The target was a DUF3833 domain-containing protein from Aureimonas: MKRRALCGAALAVSLGLLALPARAADDFSLRSFFAGHSVSGGEIRTLGLFRERFTARFEGQAKGDALDLDERFRFEDGPRLQRWHLVERGGRVTGTVETEDGEGKLQGPFPVSGTSGPDGAVLAYRGIAPGGGRWRFDFRHTITPRTDGTAGNRVRISRFGLPLAGARVTFAKSEAALAPHLADP

The starting binder was an antibody Fv: VH: EVQLVESGAEVKKPGSSVKVSCKASGDTFSRYFISWVRQAPGQGLEWMGGIAVKDGTTNYAQKFQGRVTITADESTSTAYMELSSLRSEDTAVYYCARSDFRRKPVSIDLPKFDVWGQGTTVTVSS VL: QSALTQPASVSGSLGQSVTISCTGSSSNGVYLVGVSWYQQHPGKAPNLMIYDDTRPSGVSNRFSGSKSGNTASLTISGLQAEDEADYYCSSLDSNHLWVFGGGTKLTVL

Folding the sequences together gives this model.
Amino acid sequence: MKRRALCGAALAVSLGLLALPARAADDFSLRSFFAGHSVSGGEIRTLGLFRERFTARFEGQAKGDALDLDERFRFEDGPRLQRWHLVERGGRVTGTVETEDGEGKLQGPFPVSGTSGPDGAVLAYRGIAPGGGRWRFDFRHTITPRTDGTAGNRVRISRFGLPLAGARVTFAKSEAALAPHLADP
Amino acid sequence: EVQLVESGAEVKKPGSSVKVSCKASGDTFSRYFISWVRQAPGQGLEWMGGIAVKDGTTNYAQKFQGRVTITADESTSTAYMELSSLRSEDTAVYYCARSDFRRKPVSIDLPKFDVWGQGTTVTVSS
Amino acid sequence: QSALTQPASVSGSLGQSVTISCTGSSSNGVYLVGVSWYQQHPGKAPNLMIYDDTRPSGVSNRFSGSKSGNTASLTISGLQAEDEADYYCSSLDSNHLWVFGGGTKLTVL
Repeated sequence: MKRRALCGAALAVSLGLLALPARAADDFSLRSFFAGHSVSGGEIRTLGLFRERFTARFEGQAKGDALDLDERFRFEDGPRLQRWHLVERGGRVTGTVETEDGEGKLQGPFPVSGTSGPDGAVLAYRGIAPGGGRWRFDFRHTITPRTDGTAGNRVRISRFGLPLAGARVTFAKSEAALAPHLADP
Repeated sequence: EVQLVESGAEVKKPGSSVKVSCKASGDTFSRYFISWVRQAPGQGLEWMGGIAVKDGTTNYAQKFQGRVTITADESTSTAYMELSSLRSEDTAVYYCARSDFRRKPVSIDLPKFDVWGQGTTVTVSS
Repeated sequence: QSALTQPASVSGSLGQSVTISCTGSSSNGVYLVGVSWYQQHPGKAPNLMIYDDTRPSGVSNRFSGSKSGNTASLTISGLQAEDEADYYCSSLDSNHLWVFGGGTKLTVL
């Protein structure tokens, strides 16, 4: 726990509330970052050849160790939903993801596993791609918080051990916080 | 119905270059990955390289790296393959072929060529 | 010297089934993440017959594709005379470059 021992009462003497020390950043967790509303922007590259920029909006509810999270993508060919149920406990992540296929049907739930801690999270699952067909891919998300309060996400997508696509994504708590990262996610 | 129509047969001297065109008909050329595949007389199919039309990104087989240049012109729906420093071993039929990634940018339809040109015969005479 | 290995030839009798194999090599960096099969008659362009286990529109259900380990197979049942052709498999290497097998000549007896 942070801390600050509350000896900091001496700081309240001056007019300069703007001069108060910046609060220490909270330790990262999936629950703390994604609780409530958040947004993302990113780019996927497939086979090293095809690129597509996309965005998403997130709606999350954190309860205890659990996070229920709706991820609503906007791709060039239309919107897609991913629905996550994640539990963070003892540095481990478990849970499920459901993914909307190309016909608009949620598929899954697919088992999710991973790790989380103050330096970020790693999530892995085998499932379908948003907007996809019946092929299963291995997804690996490596999520790293940044000092400006955003988080990066590097996604590796593979099949039978061969990397086939990757994405670089920035998560932010607001559109304003996201905007500086859209040119270089 | 999508068709790929290639330019006519070529007779070339060793050391020169050839540029073969591949005109696509039908719908959205920008989504295509256009490949070039050659076949020497009596031999198998050999992938040379390809271009993702939307971004102009190319991949080339190692054997042809440095000698092949593949381009695309969206305004005319035409892809081109230029092979330089020709040798007699480059005598072959040169096919263009298409992959269409129209539907699902994160869902990979790997790897297929569902439409082929008729082939262009290039003869390199010494 | 293809990184995808096919038998040079196979044969089968009218009405029977034949299977053509296509074997990749992880040591040569060729993975069977998605295998396509092409039929080529003499003097003609190749024609896509199977993509993984999916048949394109217009391809007879006598053609099927399967995979076990690092070997993909094209099976043609109910052989007909017009099935006599060269058959090529194709997939990706570890650098996302397309590779064709050396080809298999099918003779219908």

The site combined hydrophobic target residues, including L47, L49, F50, W135, F137 and L162, with the charged R51, E76, R134 and R159. On the heavy chain (HC), CDR-H2 covered target L49 and F50 while CDR-H3 reached I44, F75 and F137. The light chain (LC) lay against target W135 and the stretch from R159 to P163.

Numbering is sequential along each chain, and residues without HC or LC belong to the target. All structures and outcomes were computed rather than measured, with binding changes reflecting how a structure prediction model scored each variant's interface. Each trial mutated the template, meaning the best design so far.

Trial 1, LC L92Y, lowered predicted affinity. The CDR-L3 leucine had only grazed target L47 and L164, and tyrosine met both more fully. However, HC L110 lost W135 and L164, and LC V33 gained L164 but lost its backbone hydrogen bond to R159. The larger ring may have improved its own contacts at its neighbours' expense.

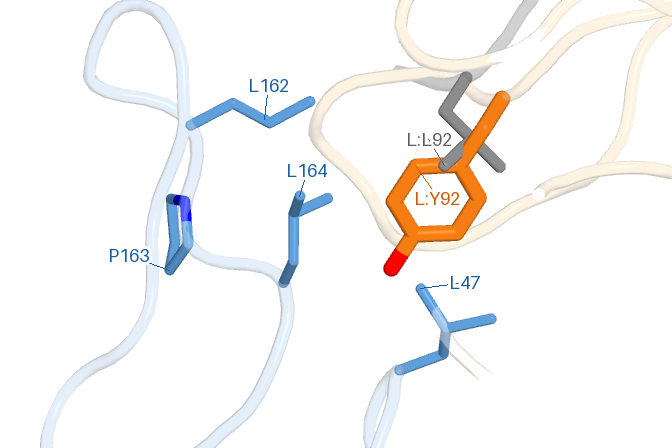
LC L92Y is shown with the old side chain in gray, the new one in orange, and target L47, L162, P163 and L164 in blue. In every panel, a dashed line is a polar contact in that particular model; only those that persist from model to model count as bonds in the text.

Trial 2, HC N59W, brought a large predicted loss. The CDR-H2 asparagine had rested against target L49. The variant could not be placed reliably, so crowding by the bulky indole was only a possible explanation.

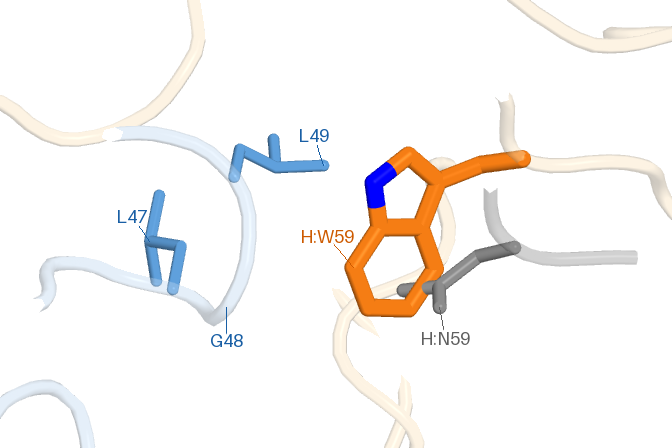
HC N59W is shown with target L47, G48 and L49.

In trial 3, HC L110M left predicted affinity about the same. Leucine in this CDR-H3 position had contacted target L47, W135 and L164, whereas the more flexible methionine only brushed W135. The contacts did not explain why this cost so little, and leucine stayed.

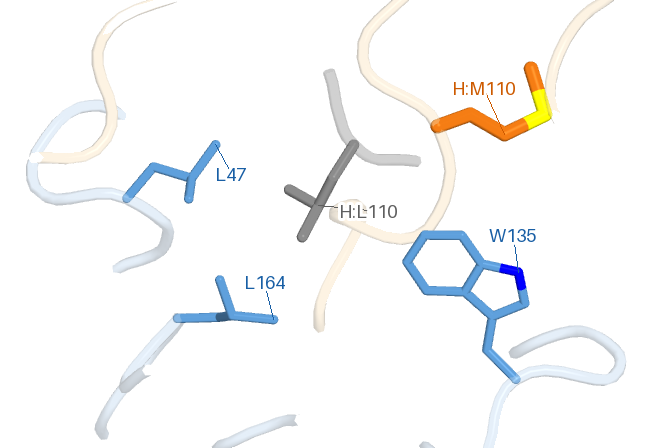
HC L110M appears beside target L47, W135 and L164.

Trial 4 combined HC R103I + HC I108F + LC Y31N + LC D52K, and predicted affinity fell sharply. In the template, HC R103 had skimmed target D77, HC I108 had nestled against T46, F137 and L164, and LC Y31 had touched L162. LC D52 had lain against W135 and formed a salt bridge with R159. Placing a positive charge near that arginine was a plausible liability, but the variant had no dependable structure and no single mutation could be blamed.

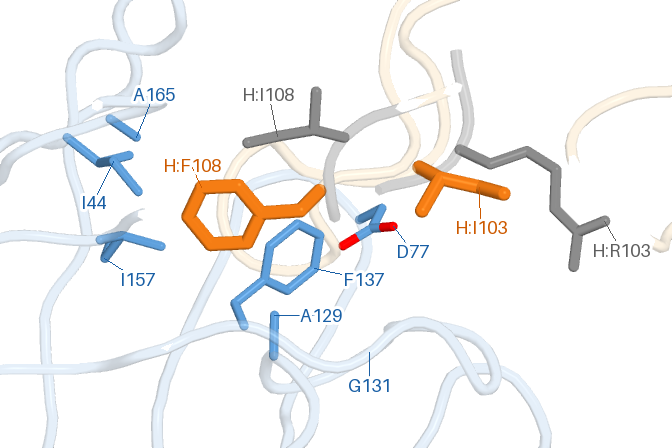
HC I108F + HC R103I are shown with target residues including I44, D77, F137 and I157.

Trial 5, HC K54S, was far inferior by the score. The CDR-H2 lysine had formed a salt bridge with target E76, which a short, neutral serine cannot reproduce. This template may have depended on that pairing, although the variant's position was too uncertain to read its contacts.

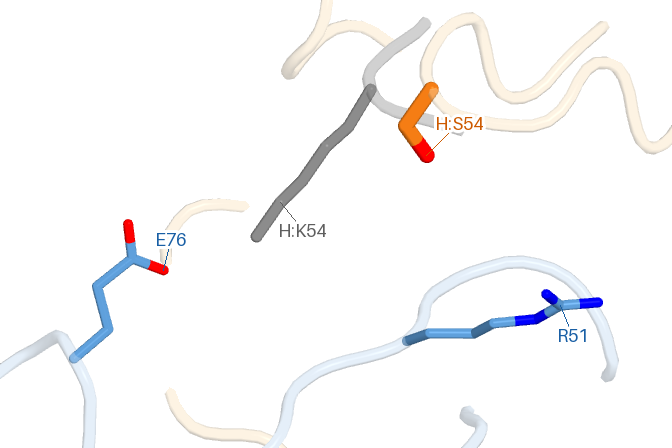
HC K54S is shown with target R51 and E76.

Trial 6, HC A52I + HC F101W + HC K104R + LC Y31V, scored about level with the template. HC I52 kept target L49 and F50, and HC W101 added L47 to its F50 contact. HC R104 exchanged lysine's contact with G131 for glancing ones in that area, while LC V31 met F160 instead of L162. Elsewhere, LC L92 gained L47, HC L110 lost L47 and L164, and LC V33 lost F160. Hydrophobic contact seemed mostly redistributed, and the set was not kept.

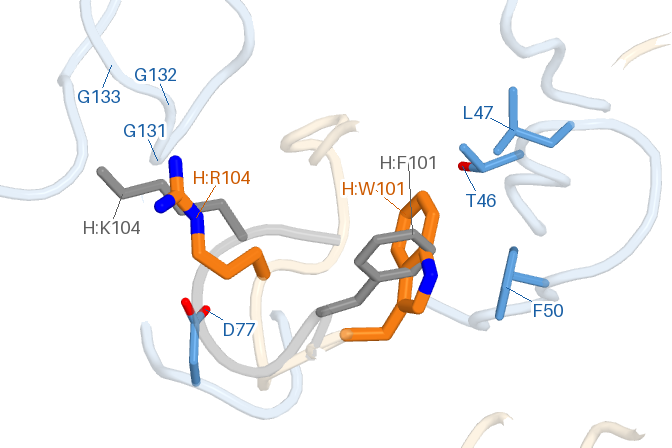
HC K104R + HC F101W appear with target residues including L47, F50, D77 and G131.

Trial 7, HC S107Q, made no appreciable difference to predicted affinity. Serine had sat at the edge of contact with target A129 and G132, and the longer glutamine settled against G132. LC V33 traded F160 for L164, and LC H96 gained L162. The starting design remained the template.

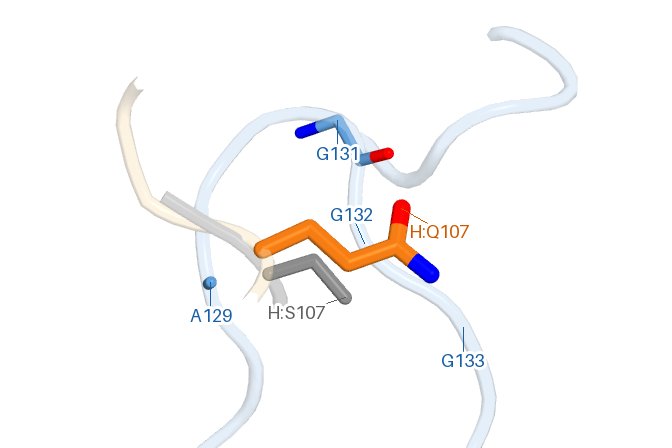
HC S107Q is shown beside target A129, G131, G132 and G133.

With LC L92I in trial 8, predicted affinity rose. Where leucine had lightly touched target L47 and L164, isoleucine sat firmly against L162, although HC L110 lost L164. Isoleucine is the same size but branches nearer the backbone. Taken with the tyrosine result, this suggested that shape mattered more here than added bulk. The variant became the template.

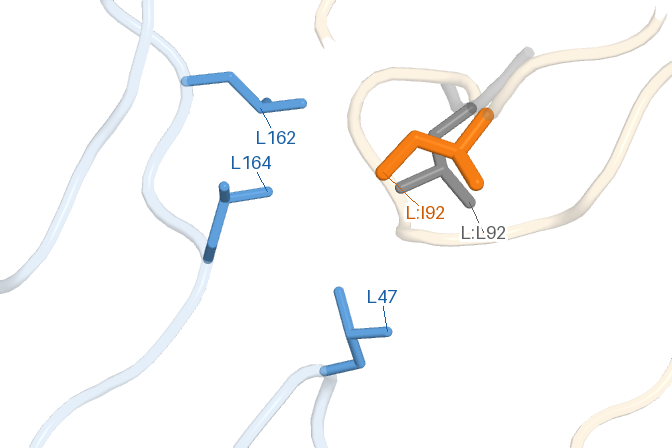
LC L92I is shown with target L47, L162 and L164.

Trial 9, HC I108L, left the score essentially unchanged. Both isomers contacted target F137 and I157, with leucine reaching A129 in place of T46. This hydrophobic patch apparently accepted either branching pattern, and the template kept isoleucine.

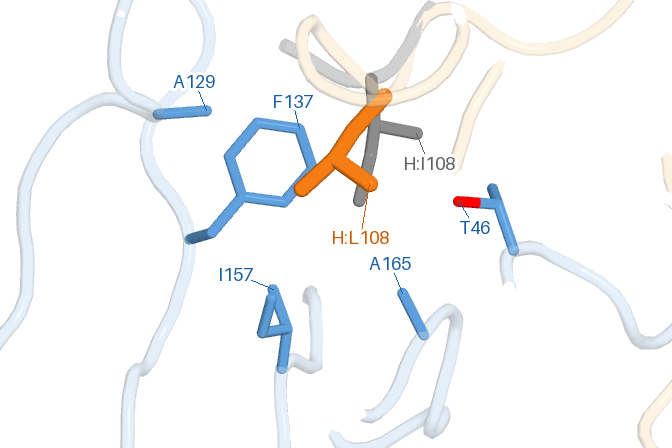
HC I108L appears among target T46, A129, F137, I157 and A165.

In trial 10, HC V106L, predicted affinity held steady. Leucine preserved valine's contacts with target I44 and F75 and extended to P130. There seemed to be room for the extra carbon but little reward for it, so valine remained.

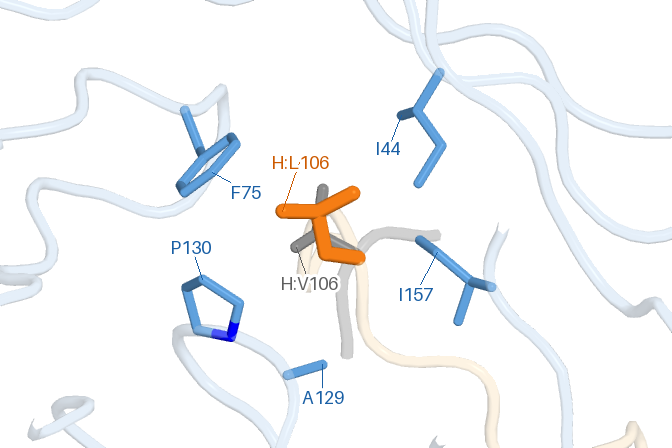
HC V106L is shown with target I44, F75, A129, P130 and I157.

Trial 11, HC F101K, produced a predicted gain and was carried forward. Phenylalanine and lysine both leaned on target F50, so the contacts did not explain the difference. Lysine's aliphatic stem can lie along an aromatic ring while its charged tip stays in water, which may have suited this CDR-H3 position.

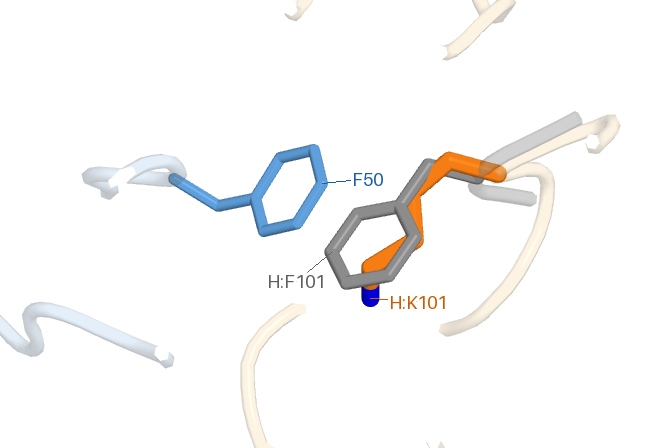
HC F101K is shown beside target F50.

Trial 12, HC R103G + HC I108L + LC G34L + LC T54E, gave higher predicted affinity and became the template. In CDR-L1, LC L34 supplied a side chain against target W135, which glycine had scarcely reached. In CDR-L2, LC E54 hydrogen-bonded to the same tryptophan, replacing threonine's faint contact with R134. HC G103 stayed marginal to D77, while HC L108 kept F137 and I157, added A129, and gave up T46, L164 and A165.

Elsewhere, LC D52 regained its salt bridge with R159 and LC K67 its contact with F160, while HC N59 lost L49 and HC P105 lost F75. Since HC I108L alone had been neutral on an earlier template, fuller engagement of W135 was a reasonable explanation, but the gain belonged to the set.

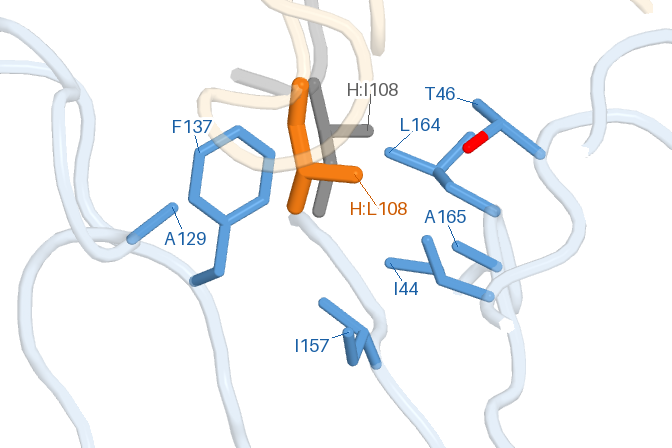
HC I108L is shown with target residues including T46, A129, F137 and I157.

Trial 13, HC K54S + HC D55E + HC P105A + LC Y31K, brought neither a clear predicted gain nor a loss. HC S54 lost the salt bridge to target E76, and HC E55 rested on F50 instead of hydrogen-bonding to the R51 backbone. LC K31 only grazed F160 and L162, loosening tyrosine's hold on the latter. HC A105 went beyond proline's contact with E52, making backbone hydrogen bonds to T46 and E52 and touching F50 and R51. Unlike proline, alanine has a backbone NH to donate, and the new bonds may have offset HC K54S, which had been so costly alone. None of these mutations was retained.

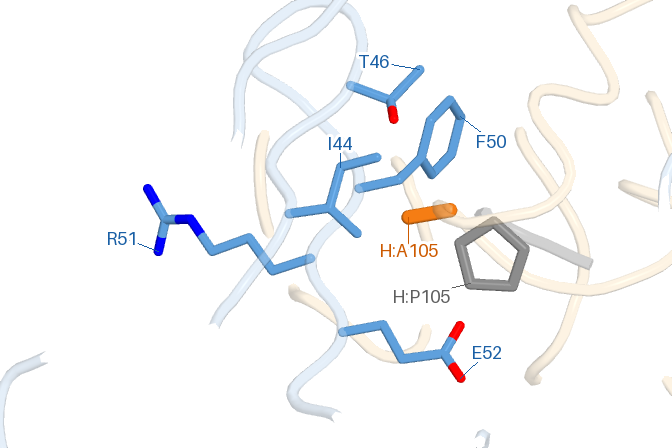
HC P105A appears with target I44, T46, F50, R51 and E52.

Trial 14, LC Y31H, was comparable to the template by the score and was not adopted. Histidine lay against target L162 as tyrosine had, suggesting that either ring served. In CDR-H3, HC P105 shifted from E52 to P130 and G131, HC V106 exchanged P130 for E52, and HC L110 lost W135.

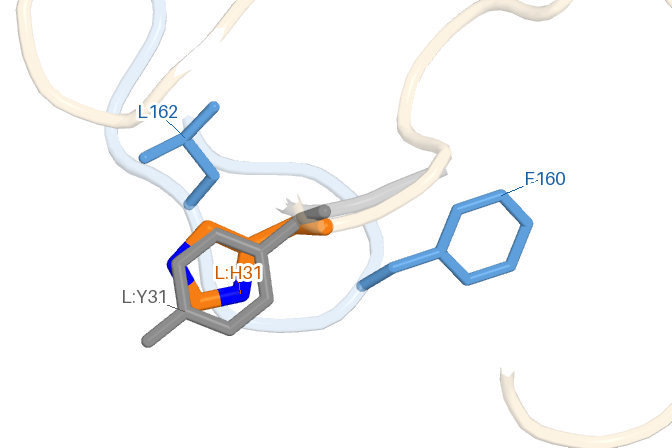
LC Y31H is shown beside target F160 and L162.

The best design came from trial 12 and carried HC F101K + HC R103G + HC I108L + LC G34L + LC T54E + LC L92I. Its predicted affinity was far higher than the starting design's, and its interface was modelled with confidence.

Its sequence was: VH: EVQLVESGAEVKKPGSSVKVSCKASGDTFSRYFISWVRQAPGQGLEWMGGIAVKDGTTNYAQKFQGRVTITADESTSTAYMELSSLRSEDTAVYYCARSDKRGKPVSLDLPKFDVWGQGTTVTVSS VL: QSALTQPASVSGSLGQSVTISCTGSSSNGVYLVLVSWYQQHPGKAPNLMIYDDERPSGVSNRFSGSKSGNTASLTISGLQAEDEADYYCSSIDSNHLWVFGGGTKLTVL

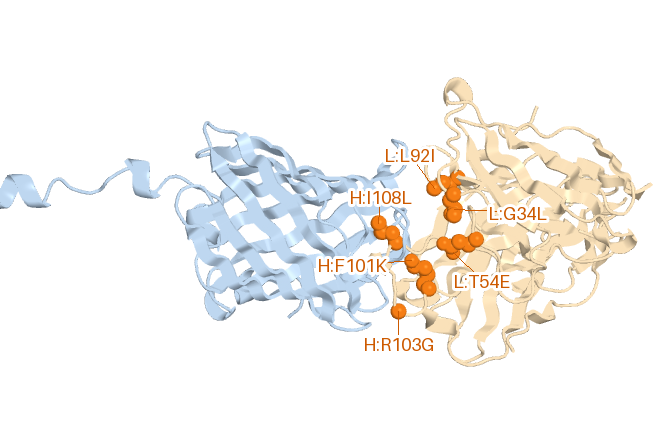
The whole final complex is shown with the target in pale blue, the binder in pale orange, and side chains that differ from the start as orange spheres.

Overall, the predictions favored aliphatic side chains against the target's hydrophobic strands: valine or leucine at HC 106 for I44 and F75, isoleucine or leucine at HC 108 for F137 and I157, and isoleucine at LC 92 for L162. HC F33 and HC A52 covered L49 and F50, and lysine was preferred to phenylalanine at HC 101. Target W135 was met by HC L110, LC Y51 and LC D52, joined by LC L34 and LC E54, which were tested only within a set. Complementary charges paired HC K54 with E76, LC D52 with R159, and LC D53 with R134.

The predictions argued against large aromatics at HC 59 and LC 92, against removing the HC K54 charge on its own and, less certainly, against reversing the charge at LC 52. They favored side chains of fitting shape that preserved these polar contacts over added bulk alone.